# Shaping a minibinder for a tetratricopeptide repeat protein

The target is a tetratricopeptide repeat protein from Pseudoxanthomonas, or possibly one domain of it. Its site runs from the N-terminal region, past a polar stretch of asparagine and serine, to an aromatic patch rich in tryptophan and tyrosine.

Target sequence: MIQAALQKNPRNVSALVHRAHLYGEMGDRERELRDYDAALGASEPASPQRRHVHWSRGWSRYDQGDIEGALSDWAEAERLHGGRPAWVTYTRALAYWTVGDHATALHWYALAASGYPEWGTDEGMEQRIRYWSKPQQARMRALYAHWKAG

Starting minibinder, 91 residues: MLNVFSEEEIKEIIEELKEELKKRGFNVKKVLAHMDEEEIKEIYNLILLEFIEDALEYLKDSGLSKEELKEKVIELVVEAVEEVFGVFLEN

Predicted complex (target, then binder):
Amino acid sequence: MIQAALQKNPRNVSALVHRAHLYGEMGDRERELRDYDAALGASEPASPQRRHVHWSRGWSRYDQGDIEGALSDWAEAERLHGGRPAWVTYTRALAYWTVGDHATALHWYALAASGYPEWGTDEGMEQRIRYWSKPQQARMRALYAHWKAG
Amino acid sequence: MLNVFSEEEIKEIIEELKEELKKRGFNVKKVLAHMDEEEIKEIYNLILLEFIEDALEYLKDSGLSKEELKEKVIELVVEAVEEVFGVFLEN
């Protein structure tokens, strides 16, 4: 189990991030935050591992309604990436959609679909989100439908 | 510890790990569901490298030959990945 792997190396960043994610899904906010903090502490400041921690915590914060925190984590993950990976566009689209700023959300969705055509079709969008959680899927489908109608 | 294996040898171990994990039903796309395929490729390599590092540290005083070390690293990393991420395969 994941806890046995962490007992062998409590500073394995990937294992800490994954356990934090699971605690977040269980609603155990305290253990979730503890494991994300530990993952940050175990990662080097300018490393791909730290980028991954920020990426994961952004999604956890998004799911819990902390949209400002999610955007902050995703901005840091973007900064650590050094370019503009595809997820920058659709995570911003989703975040602004969730807080009701539909104009900004549609702007970012249009950029996603322009740069990554799969986001512009029913089949492509559904394939991209197929492993997302049900609430995440529902929100993206609503955004997509709104974008496509306009 | 990565000094035991050249950069080329580490890349080979990573590819062997990916094949073995795929045979065992591991689907990295479920684990990294929010990432595009190019980013999944990068992050999966980083995850495996981290577990290789852990395995090499665990084995550093083992006395194994280089060939034995490679085989044992692959075994330990597969076990660790299944322990950490195997929950996704059943959900």
């Amino acid at each position: 189990m994941i806890q046995a792997a962490l007992q062998k190396n409590p500073r394995n960043v990937s294992a800490l991030v994954h356990r934090a994610h699971l605690y977040g899904e269980m609603g155990d906010r305290e253990r979730e935050l503890r494991d994300y903090d530990a993952a940050l502490g175990a990662s080097e400041p300018a490393s791909p591992q730290r980028r991954h921690v920020h990426w994961s915590r952004g999604w956890s914060r998004y799911d819990q309604g902390d949209i400002e925190g999610a955007l902050s984590d995703w901005a840091e993950a973007e900064r650590l990436h050094g370019g503009r990976p595809a997820w920058v566009t659709y995570t911003r689209a989703l975040a602004y959609w969730t807080v009701g700023d539909h104009a900004t959300a549609l702007h970012w969705y249009a950029l996603a679909a322009s740069g990554y055509p799969e986001w512009g079709t029913d089949e492509g969008m559904e394939q991209r989100i197929r492993y997302w959680s049900k609430p995440q899927q529902a929100r993206m489908r609503a955004l997509y439908a709104h974008w496509k109608a306009g | 510890m990565l000094n035991v294996f050249s950069e080329e040898e580490i890349k080979e171990i990573i590819e062997e790990l990916k094949e073995e994990l795929k045979k065992r039903g591991f689907n990295v796309k479920k684990v990294l569901a929010h990432m595009d395929e190019e980013e999944i490729k990068e992050i999966y390599n980083l995850i495996l490298l981290e577990f290789i590092e852990d395995a090499l540290e665990y084995l550093k005083d083992s006395g194994l030959s280089k060939e034995e070390l490679k085989e044992k690293v692959i075994e330990l990393v597969v076990e660790a990945v299944e322990e950490v991420f195997g929950v996704f395969l059943e959900n």

All structures and outcomes here are computed predictions that no experiment has verified. Each step mutates the incumbent, the best design so far, and is compared with it.

## Helix 2 and its neighbors

Step 1. Binder Glu50, in helix 2, lies against target Asn12 and Val13 and hydrogen-bonds to Val13 and Ser14. Is E50D likely to strengthen binding?

Result: No, it is predicted to be neutral, and the incumbent stays. The shorter aspartate gives up Asn12 and Val13 but still bonds to Ser14, which may be enough.

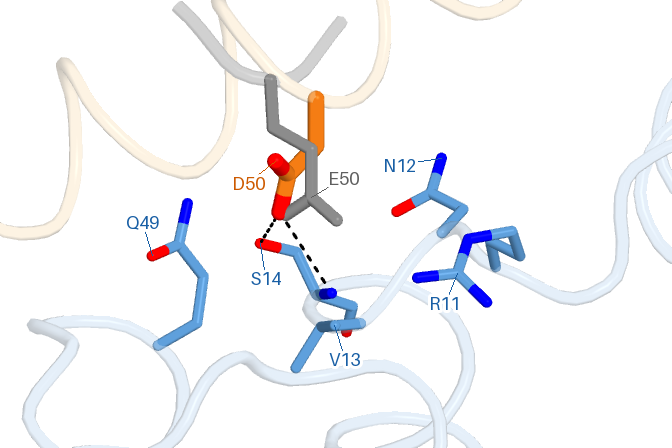
E50D beside target Asn12, Val13 and Ser14, with the old side chain gray, the new one orange and target residues blue. Only one of the repeated predictions is pictured each time, with dashes for its possible hydrogen bonds; some don't hold up in repeat predictions, and the text doesn't count them.

Step 2. Binder Lys29, in the loop before helix 2, rests on target Tyr131, close to positively charged Arg130. How would K29H change engagement with the target?

Result: It strengthens predicted engagement and is carried forward. Histidine keeps the Tyr131 contact and, being mostly uncharged, may ease repulsion from Arg130 in this particular design.

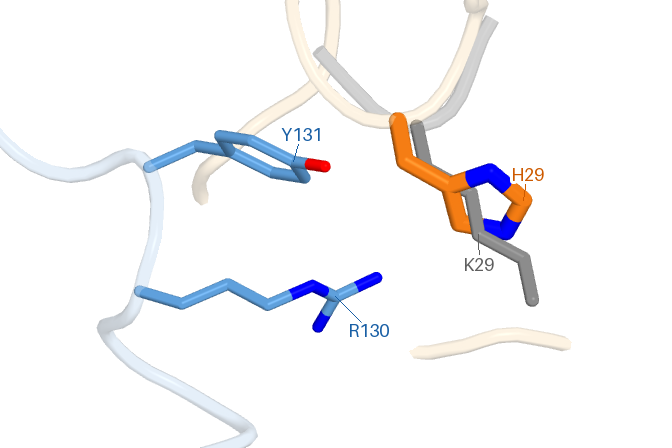
K29H beside target Arg130 and Tyr131.

Step 3. Binder Phe51, in helix 2, touches target Asn12, while binder Glu83, in helix 3, contacts target Met1 and bonds to its backbone. Is the F51L, E83D variant predicted to strengthen or weaken binding?

Result: It is predicted to weaken binding greatly and is dropped. Both smaller side chains only graze the target. Lost reach is a plausible cause, but this step cannot separate the mutations.

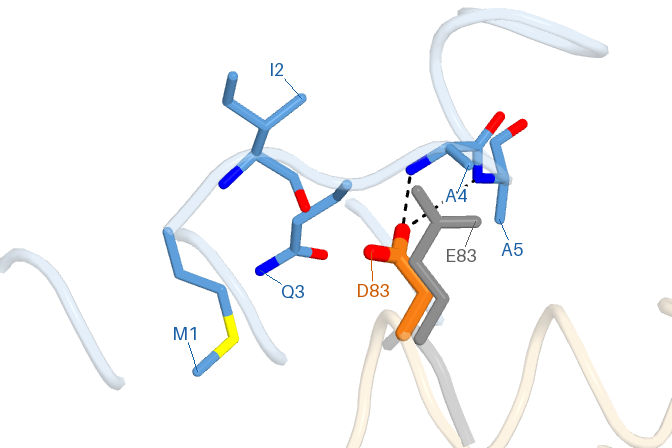
E83D beside target Met1 through Ala5.

Step 4. Binder Asp36, in the loop, sits against target Ala86, and binder Ile43, in helix 2, against target His52. What would you expect from D36G with I43Q?

Result: Expect stronger binding, so both join the incumbent. Gln43 keeps the His52 contact, and Gly36 only brushes target Tyr90 and Arg128. Binder Glu39 gains hydrogen bonds to the backbone of target Ala86 and Trp87. A more flexible loop may let it settle there, though neither mutation is tested alone.

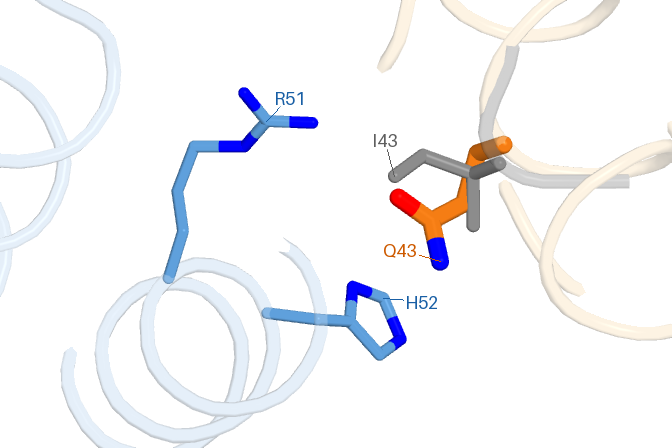
I43Q beside target Arg51 and His52.

Step 5. In helix 2, binder Glu39 makes those backbone bonds and touches target Trp87, while binder Glu42 forms a salt bridge with target Arg51. Does E39M with E42L compromise binding relative to the incumbent?

Result: Yes, predicted binding suffers, and neither is kept. Met39 skims target Pro85 and Trp87, Leu42 has no lasting partner, and distant binder Glu83 loses contacts with target Met1 and Ile2. The likely problem is that hydrophobic side chains cannot replace the glutamates' polar bonds.

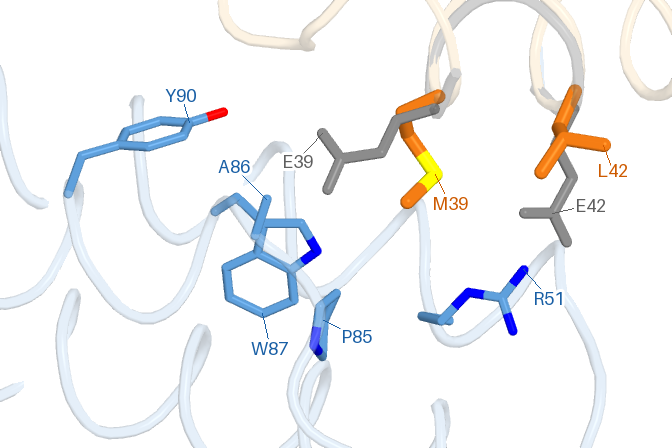
E39M and E42L beside target Arg51, Pro85, Ala86 and Trp87.

## The aromatic patch and the polar stretch

Step 6. Binder Met35, in the loop, leans on target Trp55, and its backbone bonds to target Arg128. Does M35L make the binder stickier?

Result: No, it is modelled as about equally sticky, so Met35 stays. Leucine preserves both interactions and also reaches target Trp87, suggesting that either hydrophobic side chain suits these rings.

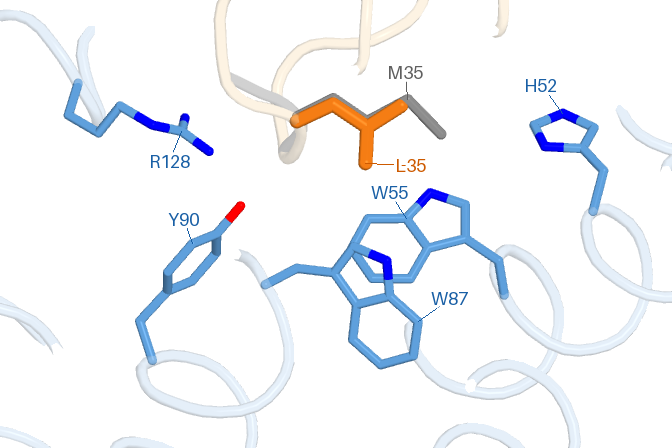
M35L beside target Trp55, Trp87 and Arg128.

Step 7. Binder His34, in the loop, nestles against target Trp55, Trp59 and Trp132, bonding to Gln136 and, through its own backbone, Tyr90. In helix 2, binder Ile47 and Phe51 touch target Ser14 and Asn12, respectively. Are H34Y, I47M and F51I together likely to strengthen binding?

Result: No, predicted binding is far weaker, and the incumbent stays. The variant cannot be placed reliably on the target, so its contacts offer no explanation. Tyrosine might crowd the tryptophans, but either helix mutation could also be responsible.

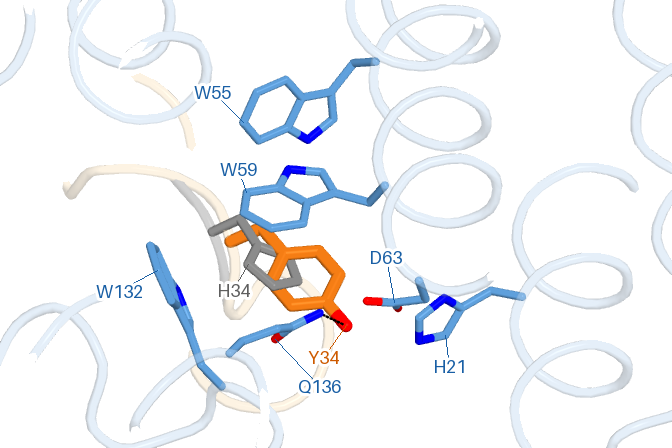
H34Y beside target Trp55, Trp59, Trp132 and Gln136.

## Helix 3 and the target's N-terminal region

Step 8. Binder Glu83 now touches target Met1 and bonds to the backbone of Ile2 and Ala5. How would E83D alone change engagement?

Result: Predicted engagement is essentially unchanged, and Glu83 stays. Aspartate loses the Ala5 bond but retains the Met1 contact and the backbone-to-backbone bond with Ile2. This points toward F51L as the trouble in step 3, although the incumbent has since changed.

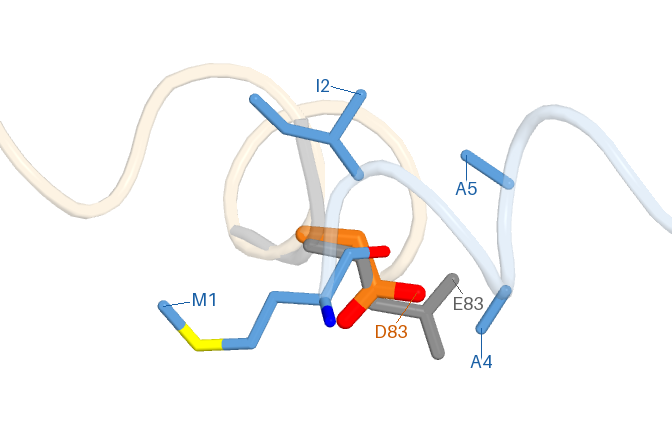
E83D beside target Met1, Ile2, Ala4 and Ala5.

Step 9. Binder Val84, in helix 3, fits against target Ile2, Ala15 and His18. Is V84S predicted to strengthen or weaken binding?

Result: Neither; predicted binding stays about the same, and Val84 remains. Serine makes only glancing contact with Ala15 and His18, so valine's hydrophobic packing appears dispensable.

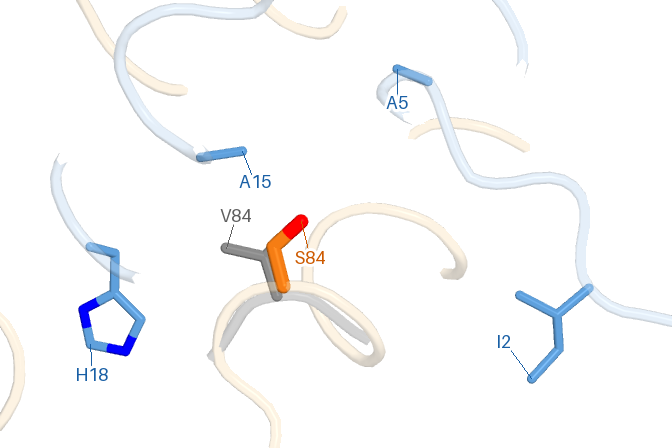
V84S beside target Ile2, Ala15 and His18.

Step 10. Binder Gly36 hardly reaches target Tyr90 and Arg128, while binder Val84 still meets target Ile2, Ala15 and His18. What would you expect from G36I with V84D?

Result: Expect much weaker binding; both are discarded. No trustworthy bound arrangement emerges. Aspartate may bury a charge where neutral serine is tolerated, or branched isoleucine may strain the loop.

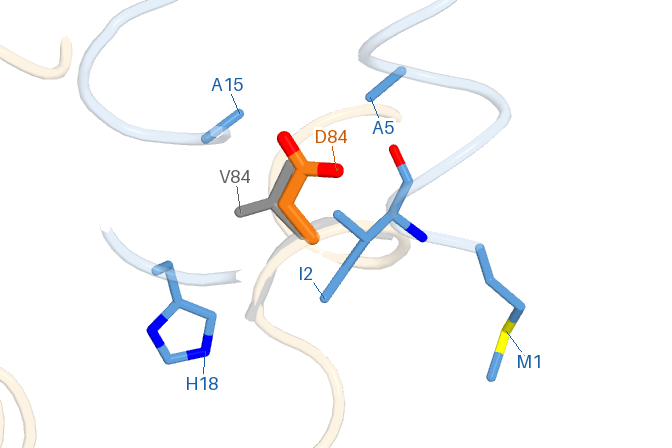
V84D overlaid on the earlier design's pose, beside target Ile2, Ala15 and His18.

Step 11. Binder Glu7, in helix 1, and Ala80 and Val87, in helix 3, have no consistent target contacts. Do E7K, A80D and V87E together compromise binding?

Result: No, they improve predicted binding, and all three are carried forward. Asp80 meets target Ala5 and forms a salt bridge with target Lys8, which binder Tyr58 and Leu76 now also touch. Binder Glu83 trades its contact with target Met1 and its backbone bond to Ile2 for packing against Ile2. The salt bridge is a plausible contributor, but binder Lys7 and Glu87, still without steady partners, could act indirectly.

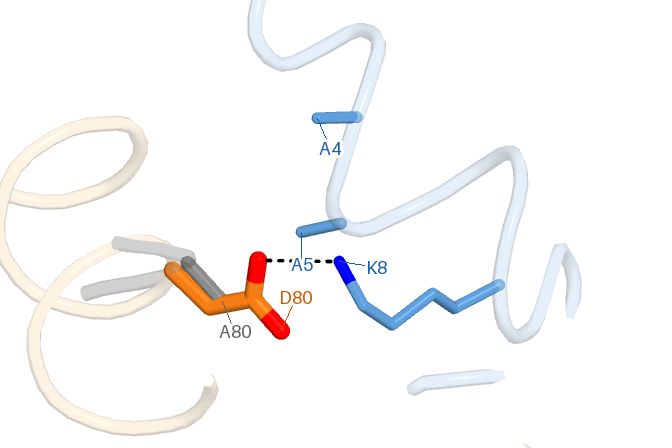
A80D beside target Ala4, Ala5 and Lys8.

Step 12. Binder Phe88, in helix 3, makes no persistent target contact in the incumbent. Does F88Y make the binder stickier?

Result: No, predicted stickiness is about equal, and Phe88 stays. Tyrosine reaches target His18, and binder Glu39 picks up target Pro85, but these contacts apparently add little.

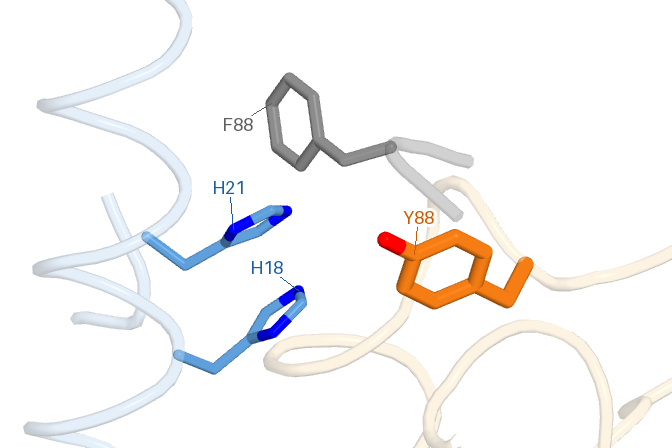
F88Y beside target His18 and His21, with the old binder overlaid on the new pose.

Step 13. In helix 3, binder Glu83 lies along target Ile2 to Ala4 and bonds to the backbone of Gln3, Ala4 and Ala5. Binder Phe85 touches target His18, while binder Leu89 has no regular partner. Are E83D, F85K and L89Y likely to strengthen binding?

Result: No, they are predicted to weaken it and are dropped. Asp83 keeps Ile2 and its bonds to Gln3 and Ala4 but loses Ala5. Lys85 touches and hydrogen-bonds to His18, and Tyr89 remains unengaged. Since E83D is neutral in step 8, losing the Phe85 ring is a reasonable but unproven suspect.

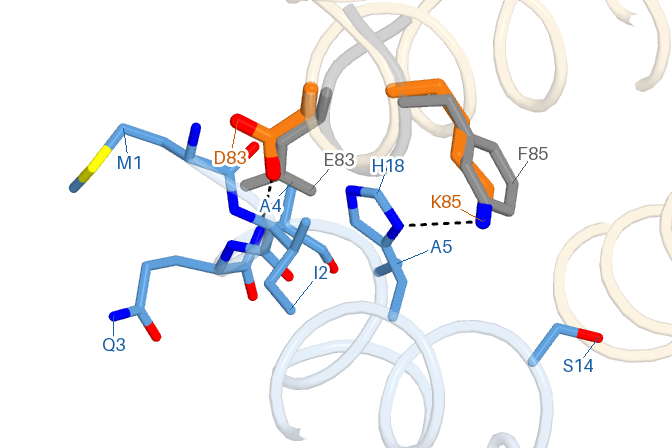
E83D and F85K beside target Ile2, Gln3, Ala4, Ala5 and His18.

## Along helix 2 to the loop

Step 14. In helix 2, binder Leu46 rests on target Pro48, and binder Asp54 hydrogen-bonds to target Asn9 and Asn12. How would L46I with D54L change engagement?

Result: Modelled engagement weakens sharply, and the incumbent stays. The binder shifts: Ile46 loses contact, Leu54 meets target Met1, and binder Glu50 and Phe51 reach target His18. Binder Glu39 loses its bonds to the target backbone, and Glu42 its salt bridge. Removing a polar anchor may let the helix slide, though L46I could contribute.

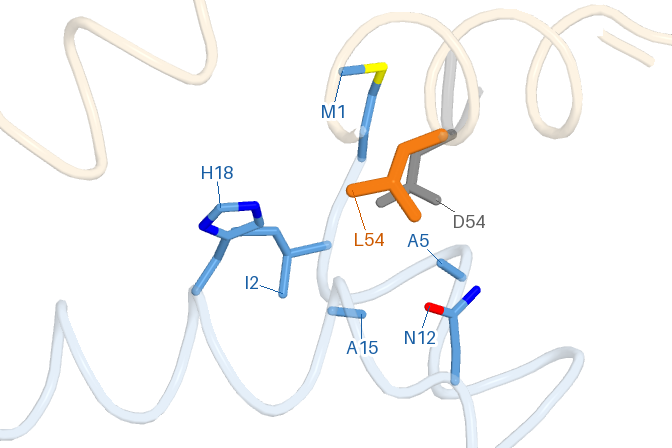
D54L beside target Met1, Asn12 and His18, with the old binder overlaid on the new pose.

Step 15. Binder His29, in the loop, lies against target Tyr131. Is the reversal H29K predicted to strengthen or weaken binding?

Result: Neither; predicted binding is about the same, and His29 stays. Lysine keeps Tyr131 and again approaches target Arg130, while binder Glu39 gains contact with target Pro85 and loses its bond to Trp87. Histidine's advantage in step 2 thus seems to depend on the surrounding design; the contacts do not show why.

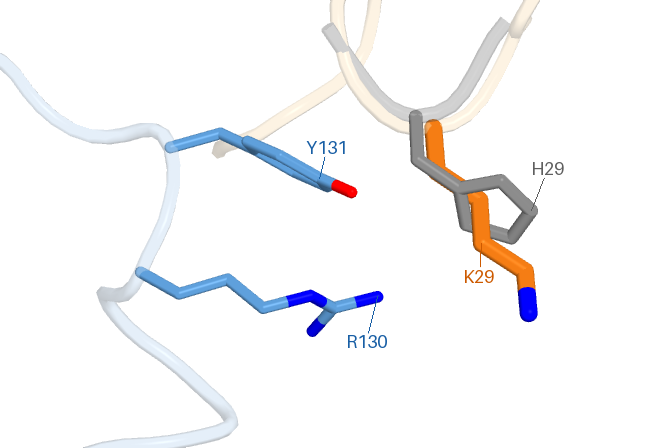
H29K beside target Arg130 and Tyr131.

## The whole interface

The best design comes from step 11 and carries E7K, K29H, D36G, I43Q, A80D and V87E. It is predicted to bind far better than the start, with a confidently modelled interface.

Final sequence: MLNVFSKEEIKEIIEELKEELKKRGFNVHKVLAHMGEEEIKEQYNLILLEFIEDALEYLKDSGLSKEELKEKVIELVVEDVEEVFGEFLEN

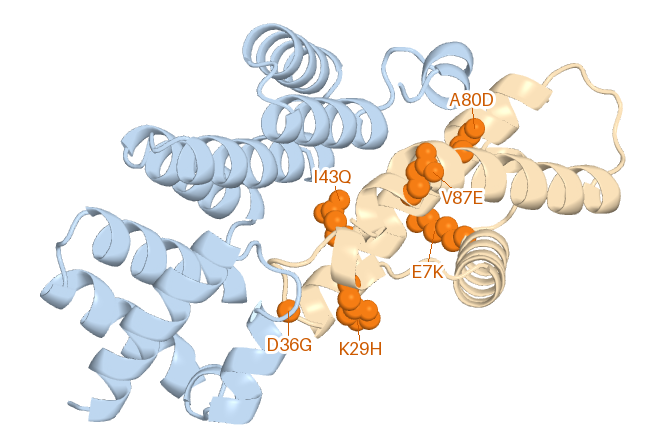
The final complex, with the target pale blue, the binder pale orange and side chains that differ from the start as orange spheres.

## What this target wants

At the aromatic patch, the predictions favor a binder loop with His34 among the target's tryptophans, methionine or leucine at 35, and histidine at 29, where lysine can also serve. Binder Gly36 and Gln43 are favored as a pair.

Along helix 2, they favor acidic side chains: Glu39 for the backbone of target Ala86 and Trp87, Glu42 for target Arg51, either acid at 50 for target Ser14, and Asp54 for target Asn9 and Asn12. Binder Leu46, Ile47 and Phe51 supply the packing between them.

In helix 3, the favored design sets Asp80 against target Lys8, an acid at 83 near the target's N-terminus, and Phe85 against target His18. Position 84 accepts valine or serine.

The predictions discourage hydrophobic replacements for the helix 2 acids, more bulk at binder positions 34 and 36, loss of the rings at 51 and 85, and a negative charge at 84. Each warning comes from combined mutations, so the blame on any single position remains tentative.